# Side-chain substitutions in a minibinder against a DUF86 protein

The target was a DUF86 domain-containing protein from the DPANN group: MRFYEVRMVKKDLPYIKHILDSIEKIQRVMKGVSYEQFNDNEDLRELVIRRIEVIGEATKNISDYLKNIYLNVEWKKIAGTRDVLIHAYFNVDNDTIWEIVRDNLPTLKKQILVIKRDLEK

The starting design was a minibinder of 70 residues: SSEGEDAERIRELRRKIDEVVAKDEFSDEDLREIVEYASRISQLMMRVRDEELRRELKRLQRKILRALQR

Predicted structure:
């Protein structure tokens, strides 16, 4: 990787860290939370939805250069999810948010950790 | 009436959503259409009062979001 290319992807590092931080915050507040507790706690759901939106916004700020290196990450789908959630604010289905947290965020976290490690070398 | 028109709009929207989410991969245009359909769902949710139609709108939103997660 050429020096200016290393410098360019290093500008992505703050956004990579923001994604990771948001995933970890969601995982922390959801630790030990049952589906029933999740459904009964509107404030928790709003916090989780907002953090998912932050993940999508940070994704939009990551360079195309980095995104073309890590094609295993569904960058466009992550951004699209944020766009759908913004429009659906009052009417977001609880089951879908639960599924994102339980099924999708762990995979994304692993992918983001690889990227973060590579950028910090 | 206006609810009959909304039911027809929801049926048309369902057909469009089913067509795009059936694809294995989404082009940039497919993703723009998905977001547009989500916007139409939200607009209808803001004014539709019929509980059956609202349940269908929620089902369509879920289908969209699940397609984006696969």
């Amino acid at each position: 990787m050429r020096f200016y290319e290393v410098r360019m992807v290093k500008k992505d590092l703050p956004y990579i860290k923001h994604i990771l931080d948001s995933i970890e915050k969601i995982q922390r507040v959801m630790k030990g939370v049952s589906y029933e507790q999740f459904n009964d706690n509107e404030d928790l759901r709003e916090l989780v939805i907002r953090r998912i939106e932050v993940i999508g916004e940070a994704t939009k700020n990551i360079s195309d250069y980095l995104k073309n290196i890590y094609l295993n990450v569904e960058w466009k789908k992550i951004a699209g999810t944020r766009d759908v959630l913004i429009h659906a604010y009052f009417n977001v289905d609880n089951d879908t948010i639960w599924e994102i947290v339980r099924d999708n965020l762990p995979t994304l976290k692993k992918q983001i950790l690889v990227i973060k490690r590579d950028l910090e070398k | 009436s206006s609810e009959g028109e909304d039911a027809e709009r929801i049926r048309e929207l369902r057909r469009k959503i089913d067509e795009v989410v059936a694809k294995d991969e989404f082009s940039d245009e497919d993703l723009r259409e998905i977001v547009e359909y989500a916007s139409r769902i939200s607009q209808l949710m803001m004014r539709v009062r019929d509980e059956e139609l609202r349940r269908e709108l929620k089902r369509l939103q879920r289908k969209i979001l699940r397609a984006l997660q696969r």

The site was a mostly helical surface of the target, running roughly from Glu74 to Asn104. It offered the long side chains of Lys76 and Lys77, a nonpolar patch around Val84 and Leu85, and then His87 and Asn91, leading into a loop at Val92 and Asp93. The binder met it mainly with helices 2 and 3. All structures and binding effects here were predicted rather than measured, and may be mistaken.

Each candidate was made from the baseline, the best design up to that point, and compared with it.

1. Met45→Ser, in helix 2, ranked about level with the starting design, which remained the baseline. Methionine had rested against the target's Asn91, whereas the shorter serine hardly reached it, and the binder's Gln69 also lost its packing against the target's Asn104. Neither contact seemed to count for much here.

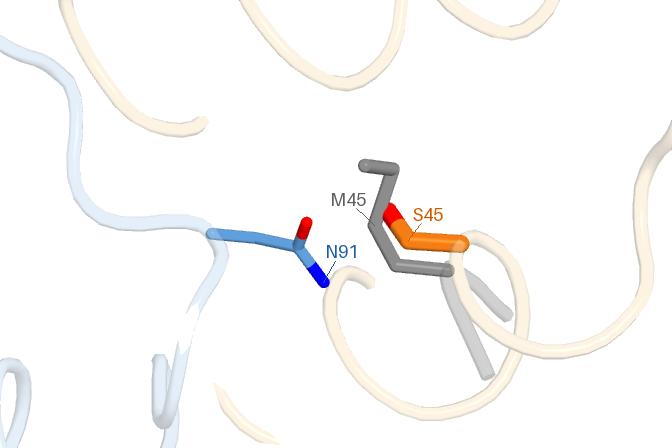
Met45→Ser beside the target's Asn91, with the old side chain in gray, the new in orange and the target in blue. In every panel, a dashed line is a polar contact in that particular model; some don't hold up in repeat predictions, and the text doesn't count them.

2. Ser42→Ala/Arg62→Leu, in helices 2 and 3, scored far below the baseline. The serine had hydrogen-bonded to the backbone of the target's His87, and the arginine had formed a salt bridge with its Asp93. Neither nonpolar side chain could do the same, and no reliable binding arrangement emerged. This candidate could not show which substitution did the damage.

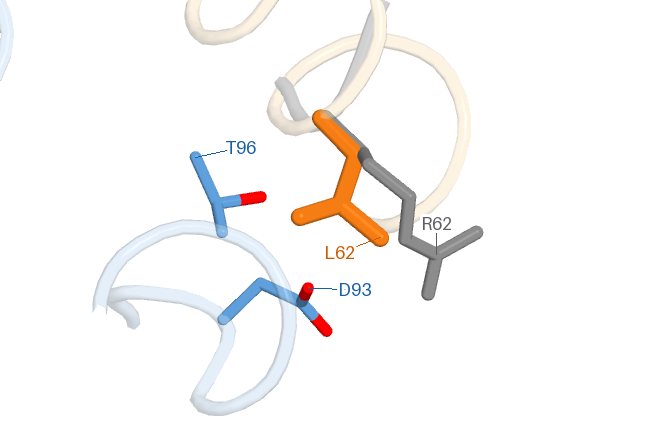
Arg62→Leu, laid onto the baseline's pose, near the target's Asp93 and Thr96.

3. Gln61→Val, in helix 3, ranked better and became the baseline. Glutamine had hydrogen-bonded to the target's backbone at Asn91 and Asp93, while valine nestled against Ala88, Asn91 and Val92. The binder's Leu65 now reached Val92 too, and its Arg62 gained a salt bridge to the target's Asp95. This spot apparently favored compact nonpolar packing, perhaps because interface hydrogen bonds partly just replace bonds to water.

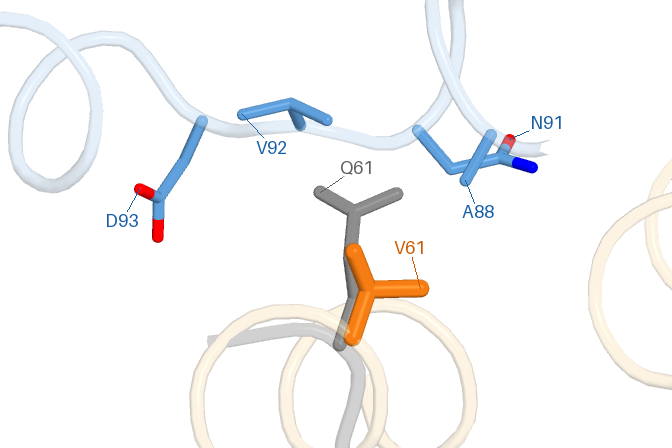
Gln61→Val with the target's Ala88, Asn91, Val92 and Asp93.

4. With Leu31→Asp, in helix 2, computed binding went down sharply. Leucine had lain against the target's Lys76, and with aspartate the binder could not be placed with confidence. An acid beside a lysine sounds attractive, but lysine carries its charge at the end of a hydrocarbon stem. Leucine probably covered that stem, a job poorly suited to a short, charged side chain.

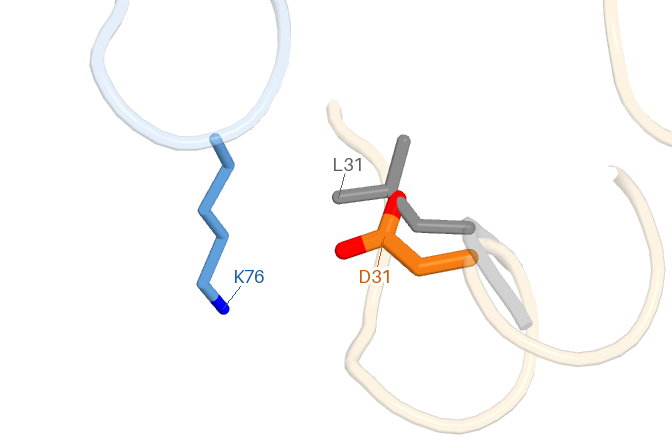
Leu31→Asp beside the target's Lys76.

5. Asp28→Gln, a turn earlier in helix 2, scored below the baseline. Aspartate had made a salt bridge with the target's Lys76, and the neutral glutamine kept contact without pairing the charge. The same lysine thus seemed to want an acid at binder position 28 and a nonpolar neighbor at 31.

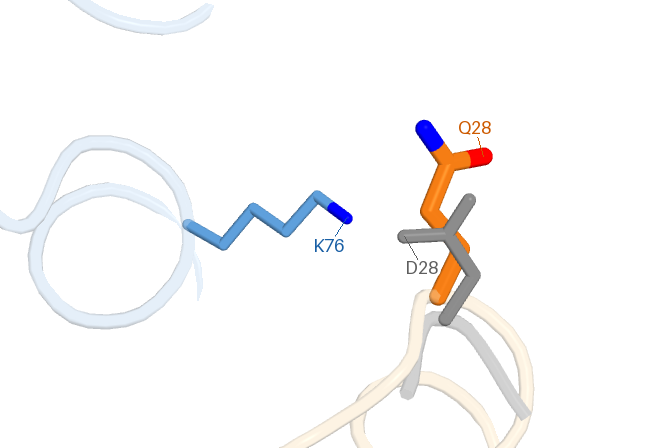
Asp28→Gln beside the target's Lys76.

6. Leu68→His, late in helix 3, ranked far worse. Leucine had leaned on the target's Lys77, and the candidate gave no dependable model of the complex. A rigid, more polar ring was plausibly a poor replacement for leucine along the lysine's stem.

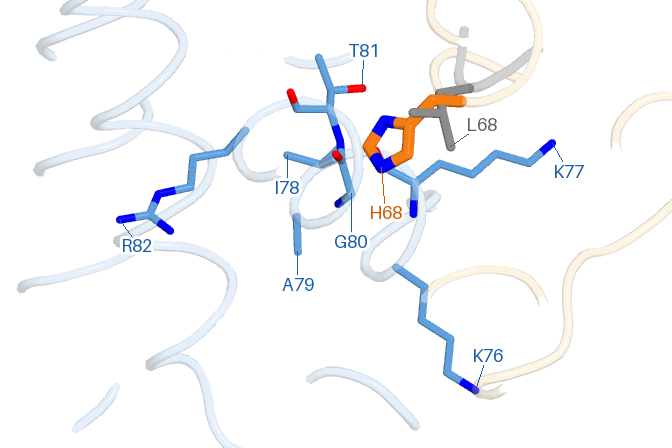
Leu68→His, laid onto the baseline's pose, with the target's Lys76 through Arg82.

7. Arg66→Gln/Arg70→Gln, in helix 3 and the tail beyond it, left computed binding about unchanged and was not kept. A salt bridge from position 66 to the target's Glu99 and a backbone hydrogen bond from position 70 to its Lys77 both faded to glancing contacts. These polar links near the binder's end appeared dispensable.

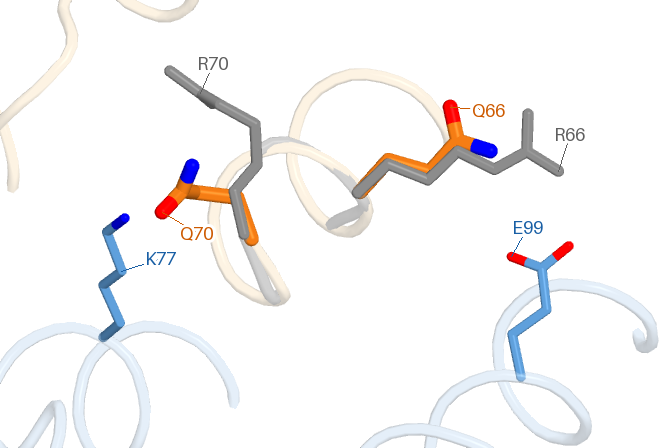
Arg66→Gln/Arg70→Gln with the target's Glu99 and Lys77.

8. Leu31→Met/Val35→Met, both in helix 2, scored far below the baseline. Met31 still met the target's Lys76, and Met35 kept valine's contact with the target's Asp83 while extending to Val84. Farther along, however, the binder's Ser39 came away from the target's His87. The longer side chains may have disturbed the seating of the helix, though neither could be blamed individually.

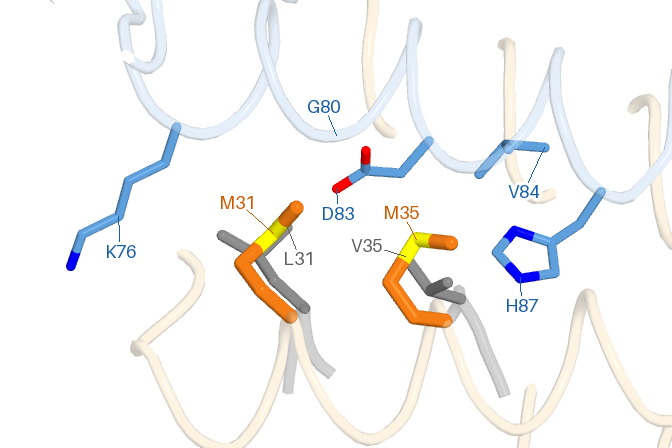
Leu31→Met/Val35→Met with the target's Lys76, Asp83, Val84 and His87.

9. Ala67→Gln/Leu68→Val, in helix 3, ranked far worse. Alanine had only grazed the target's Lys77, while leucine had packed against it, and the new complex was too uncertain to read. Given the earlier histidine result, losing leucine's shape and reach was a likely cause, but the bulkier Gln67 could have contributed.

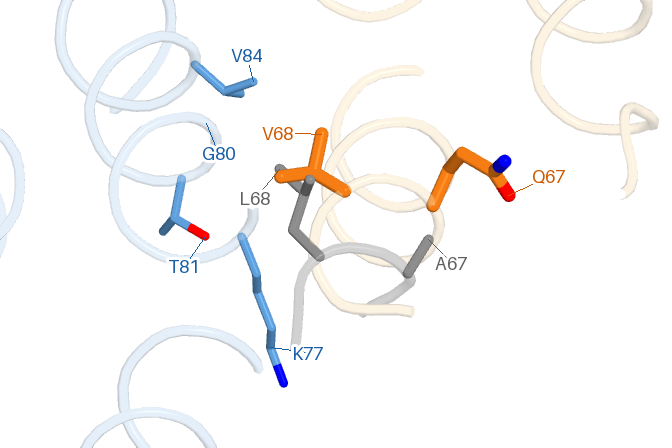
Ala67→Gln/Leu68→Val near the target's Lys77, Gly80, Thr81 and Val84.

10. With Ile41→Asn/Leu65→Thr, in helices 2 and 3, computed binding went down steeply. Isoleucine had just brushed the target's Asn91, but leucine had sat among its Val84, Leu85, Val92 and Thr96. The candidate yielded no trustworthy placement. A small, polar threonine probably covered that largely hydrophobic patch poorly, although the effect of Asn41 could not be separated out.

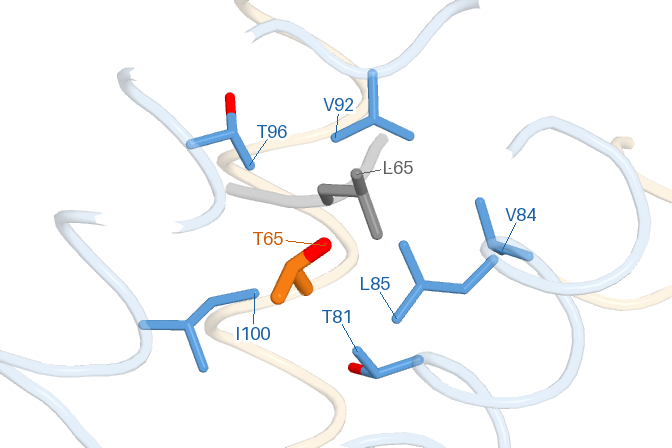
Leu65→Thr, laid onto the baseline's pose, among the target's Val84, Leu85, Val92 and Thr96.

11. Ser42→Asp/Arg62→Gln ranked worse than the baseline. Asp42 touched the target's His87 but lacked serine's hydrogen bond to its backbone. Gln62 traded salt bridges with the target's Asp93 and Asp95 for packing on the loop and hydrogen bonds to Thr96 and the backbone of Asn91 and Asp93. As in candidate 2, losing Ser42 was a possible cause, but position 62 had again changed with it.

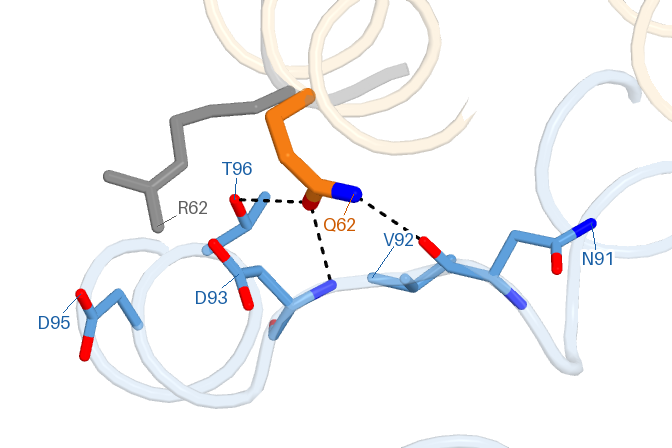
Arg62→Gln with the target's Asn91, Val92, Asp93, Asp95 and Thr96.

12. Ser39→Ala/Met45→Ser, both in helix 2, scored above the baseline, and the pair was carried forward. Ala39 stayed against the target's His87, while Ser45 now hydrogen-bonded to the target's Asn91, on which the binder's Ile41 and Lys58 also settled. Ser45 alone had made little difference in the starting design, so the gain may have come from helix-favoring alanine, from the combination, or from serine behaving differently once Val61 was present.

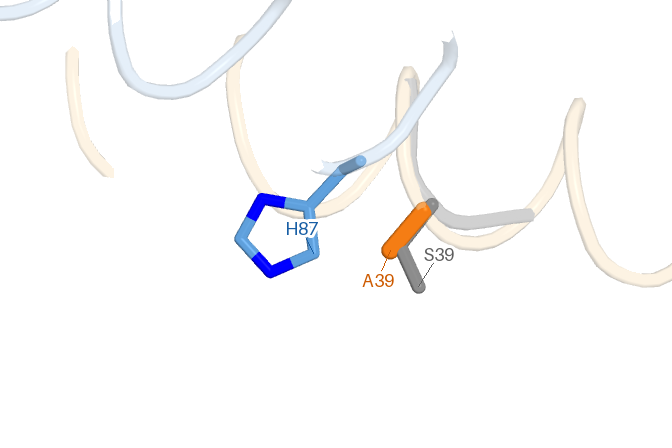
Ser39→Ala beside the target's His87.

13. Leu31→Asp, tried on this newer baseline, again ranked far worse. This time the contacts could be read: aspartate scarcely met the target's Lys76, and the binder's Phe26 lost its hold on Lys77. New contacts from the binder's Val35 to the target's His87, and from Leu68 to the target's Gly80, evidently did not compensate. This strengthened the case for nonpolar packing at position 31.

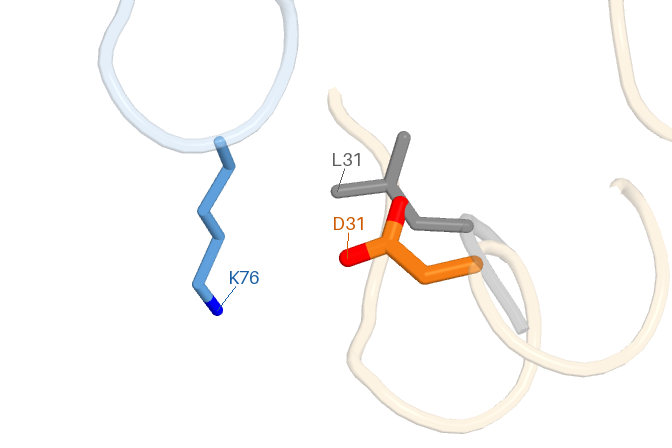
Leu31→Asp with the target's Lys76.

14. Asp24→Pro, in the loop before helix 2, scored about the same, and the baseline stood. Neither residue made lasting contact with the target, and the loop seemed to accept proline's restricted backbone without benefit or cost.

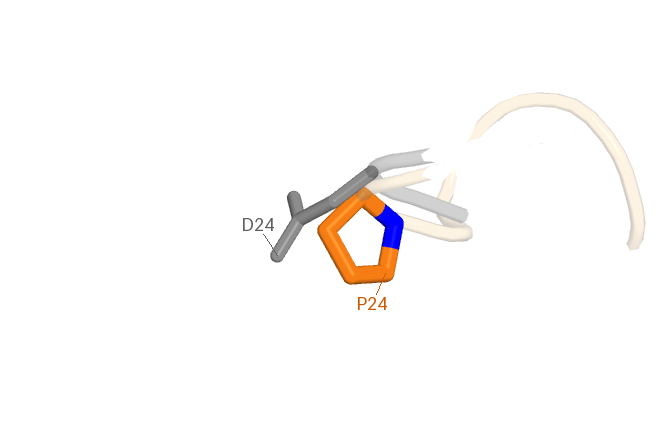
Asp24→Pro, with no target residue near enough to be drawn.

15. With Gln69→Met, at the end of helix 3, computed binding went down. Methionine preserved the packing against the target's Ile100 and Asn104, along with the backbone hydrogen bond to Asn104. What disappeared was the hydrogen bond to the target's Thr81, suggesting that glutamine's amide supplied something similar bulk could not.

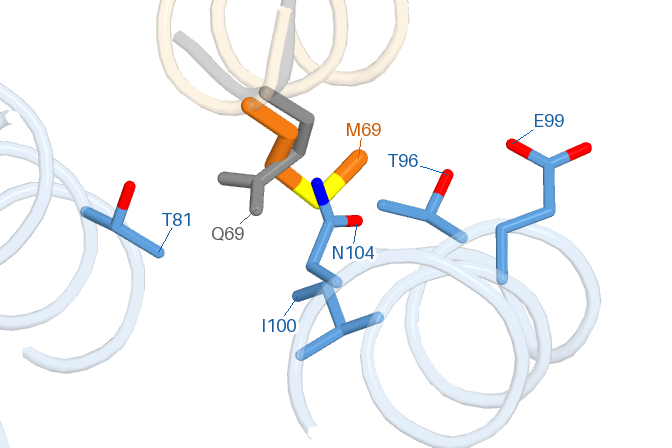
Gln69→Met near the target's Thr81, Ile100 and Asn104.

16. Leu31→Ile/Arg62→Ala ranked better and became the new baseline. Isoleucine maintained the packing against the target's Lys76, while alanine gave up the salt bridge to Asp93 and only skimmed that residue and Thr96. The contacts did not explain the gain, and neither substitution was tested alone. Arg62 was evidently not essential here, which made the loss of Ser42 a stronger suspect in candidates 2 and 11.

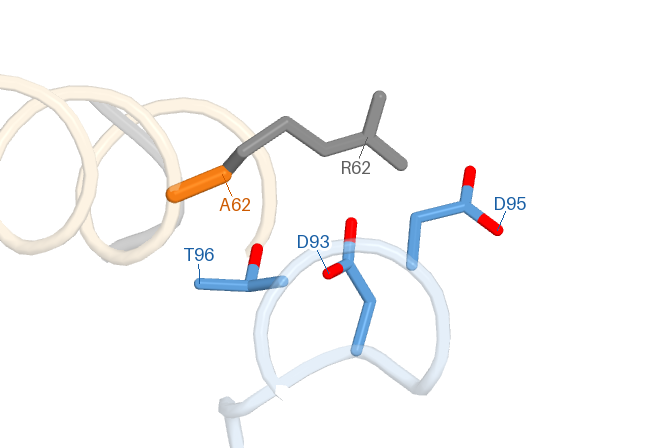
Arg62→Ala near the target's Asp93, Asp95 and Thr96.

17. Glu29→Arg/Glu51→Pro, in helices 2 and 3, ranked level with the baseline and was not retained. Neither position engaged the target consistently before or after, which probably explained why even a charge reversal and a proline made so little difference.

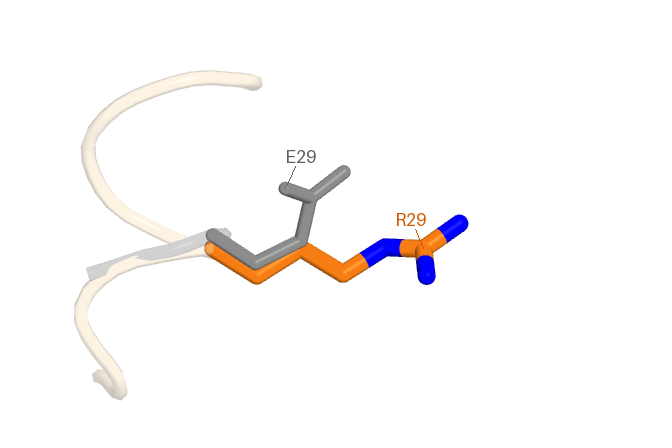
Glu29→Arg, with no target residue within drawing range.

The best design overall was candidate 16, carrying Leu31→Ile/Ser39→Ala/Met45→Ser/Gln61→Val/Arg62→Ala. It ranked far better than the start and had a confidently predicted interface.

Its sequence was: SSEGEDAERIRELRRKIDEVVAKDEFSDEDIREIVEYAARISQLSMRVRDEELRRELKRLVAKILRALQR

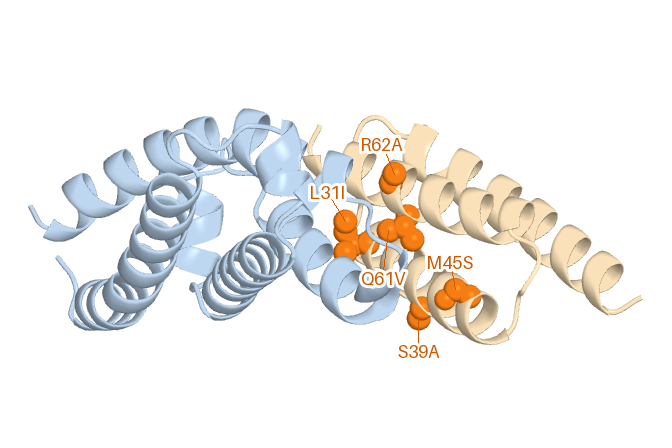
The final complex, with the target in pale blue, the binder in pale orange and the side chains that differ from the start as orange spheres.

What did this target want from a binder? The predictions favored well-fitted aliphatic side chains: isoleucine or leucine at binder position 31 against the target's Lys76, Leu68 against its Lys77, Leu65 over the patch around its Val84, and Val61 beside its Ala88 and Val92. Of the gains, only that of Val61 could be assigned to a single substitution.

Around that packing, they favored particular polar partners: an acid at binder position 28 for the target's Lys76, glutamine at 69 for Thr81, and probably serine at 42 for the His87 backbone. Small residues did well at binder positions 39, 45 and 62 in the combinations tried, and the salt bridges from Arg62 and Arg66 appeared optional. The predictions argued against aspartate at 31 and histidine at 68 and, on the weaker evidence of paired substitutions, against methionines at both 31 and 35 or shorter replacements for the leucines at 65 and 68.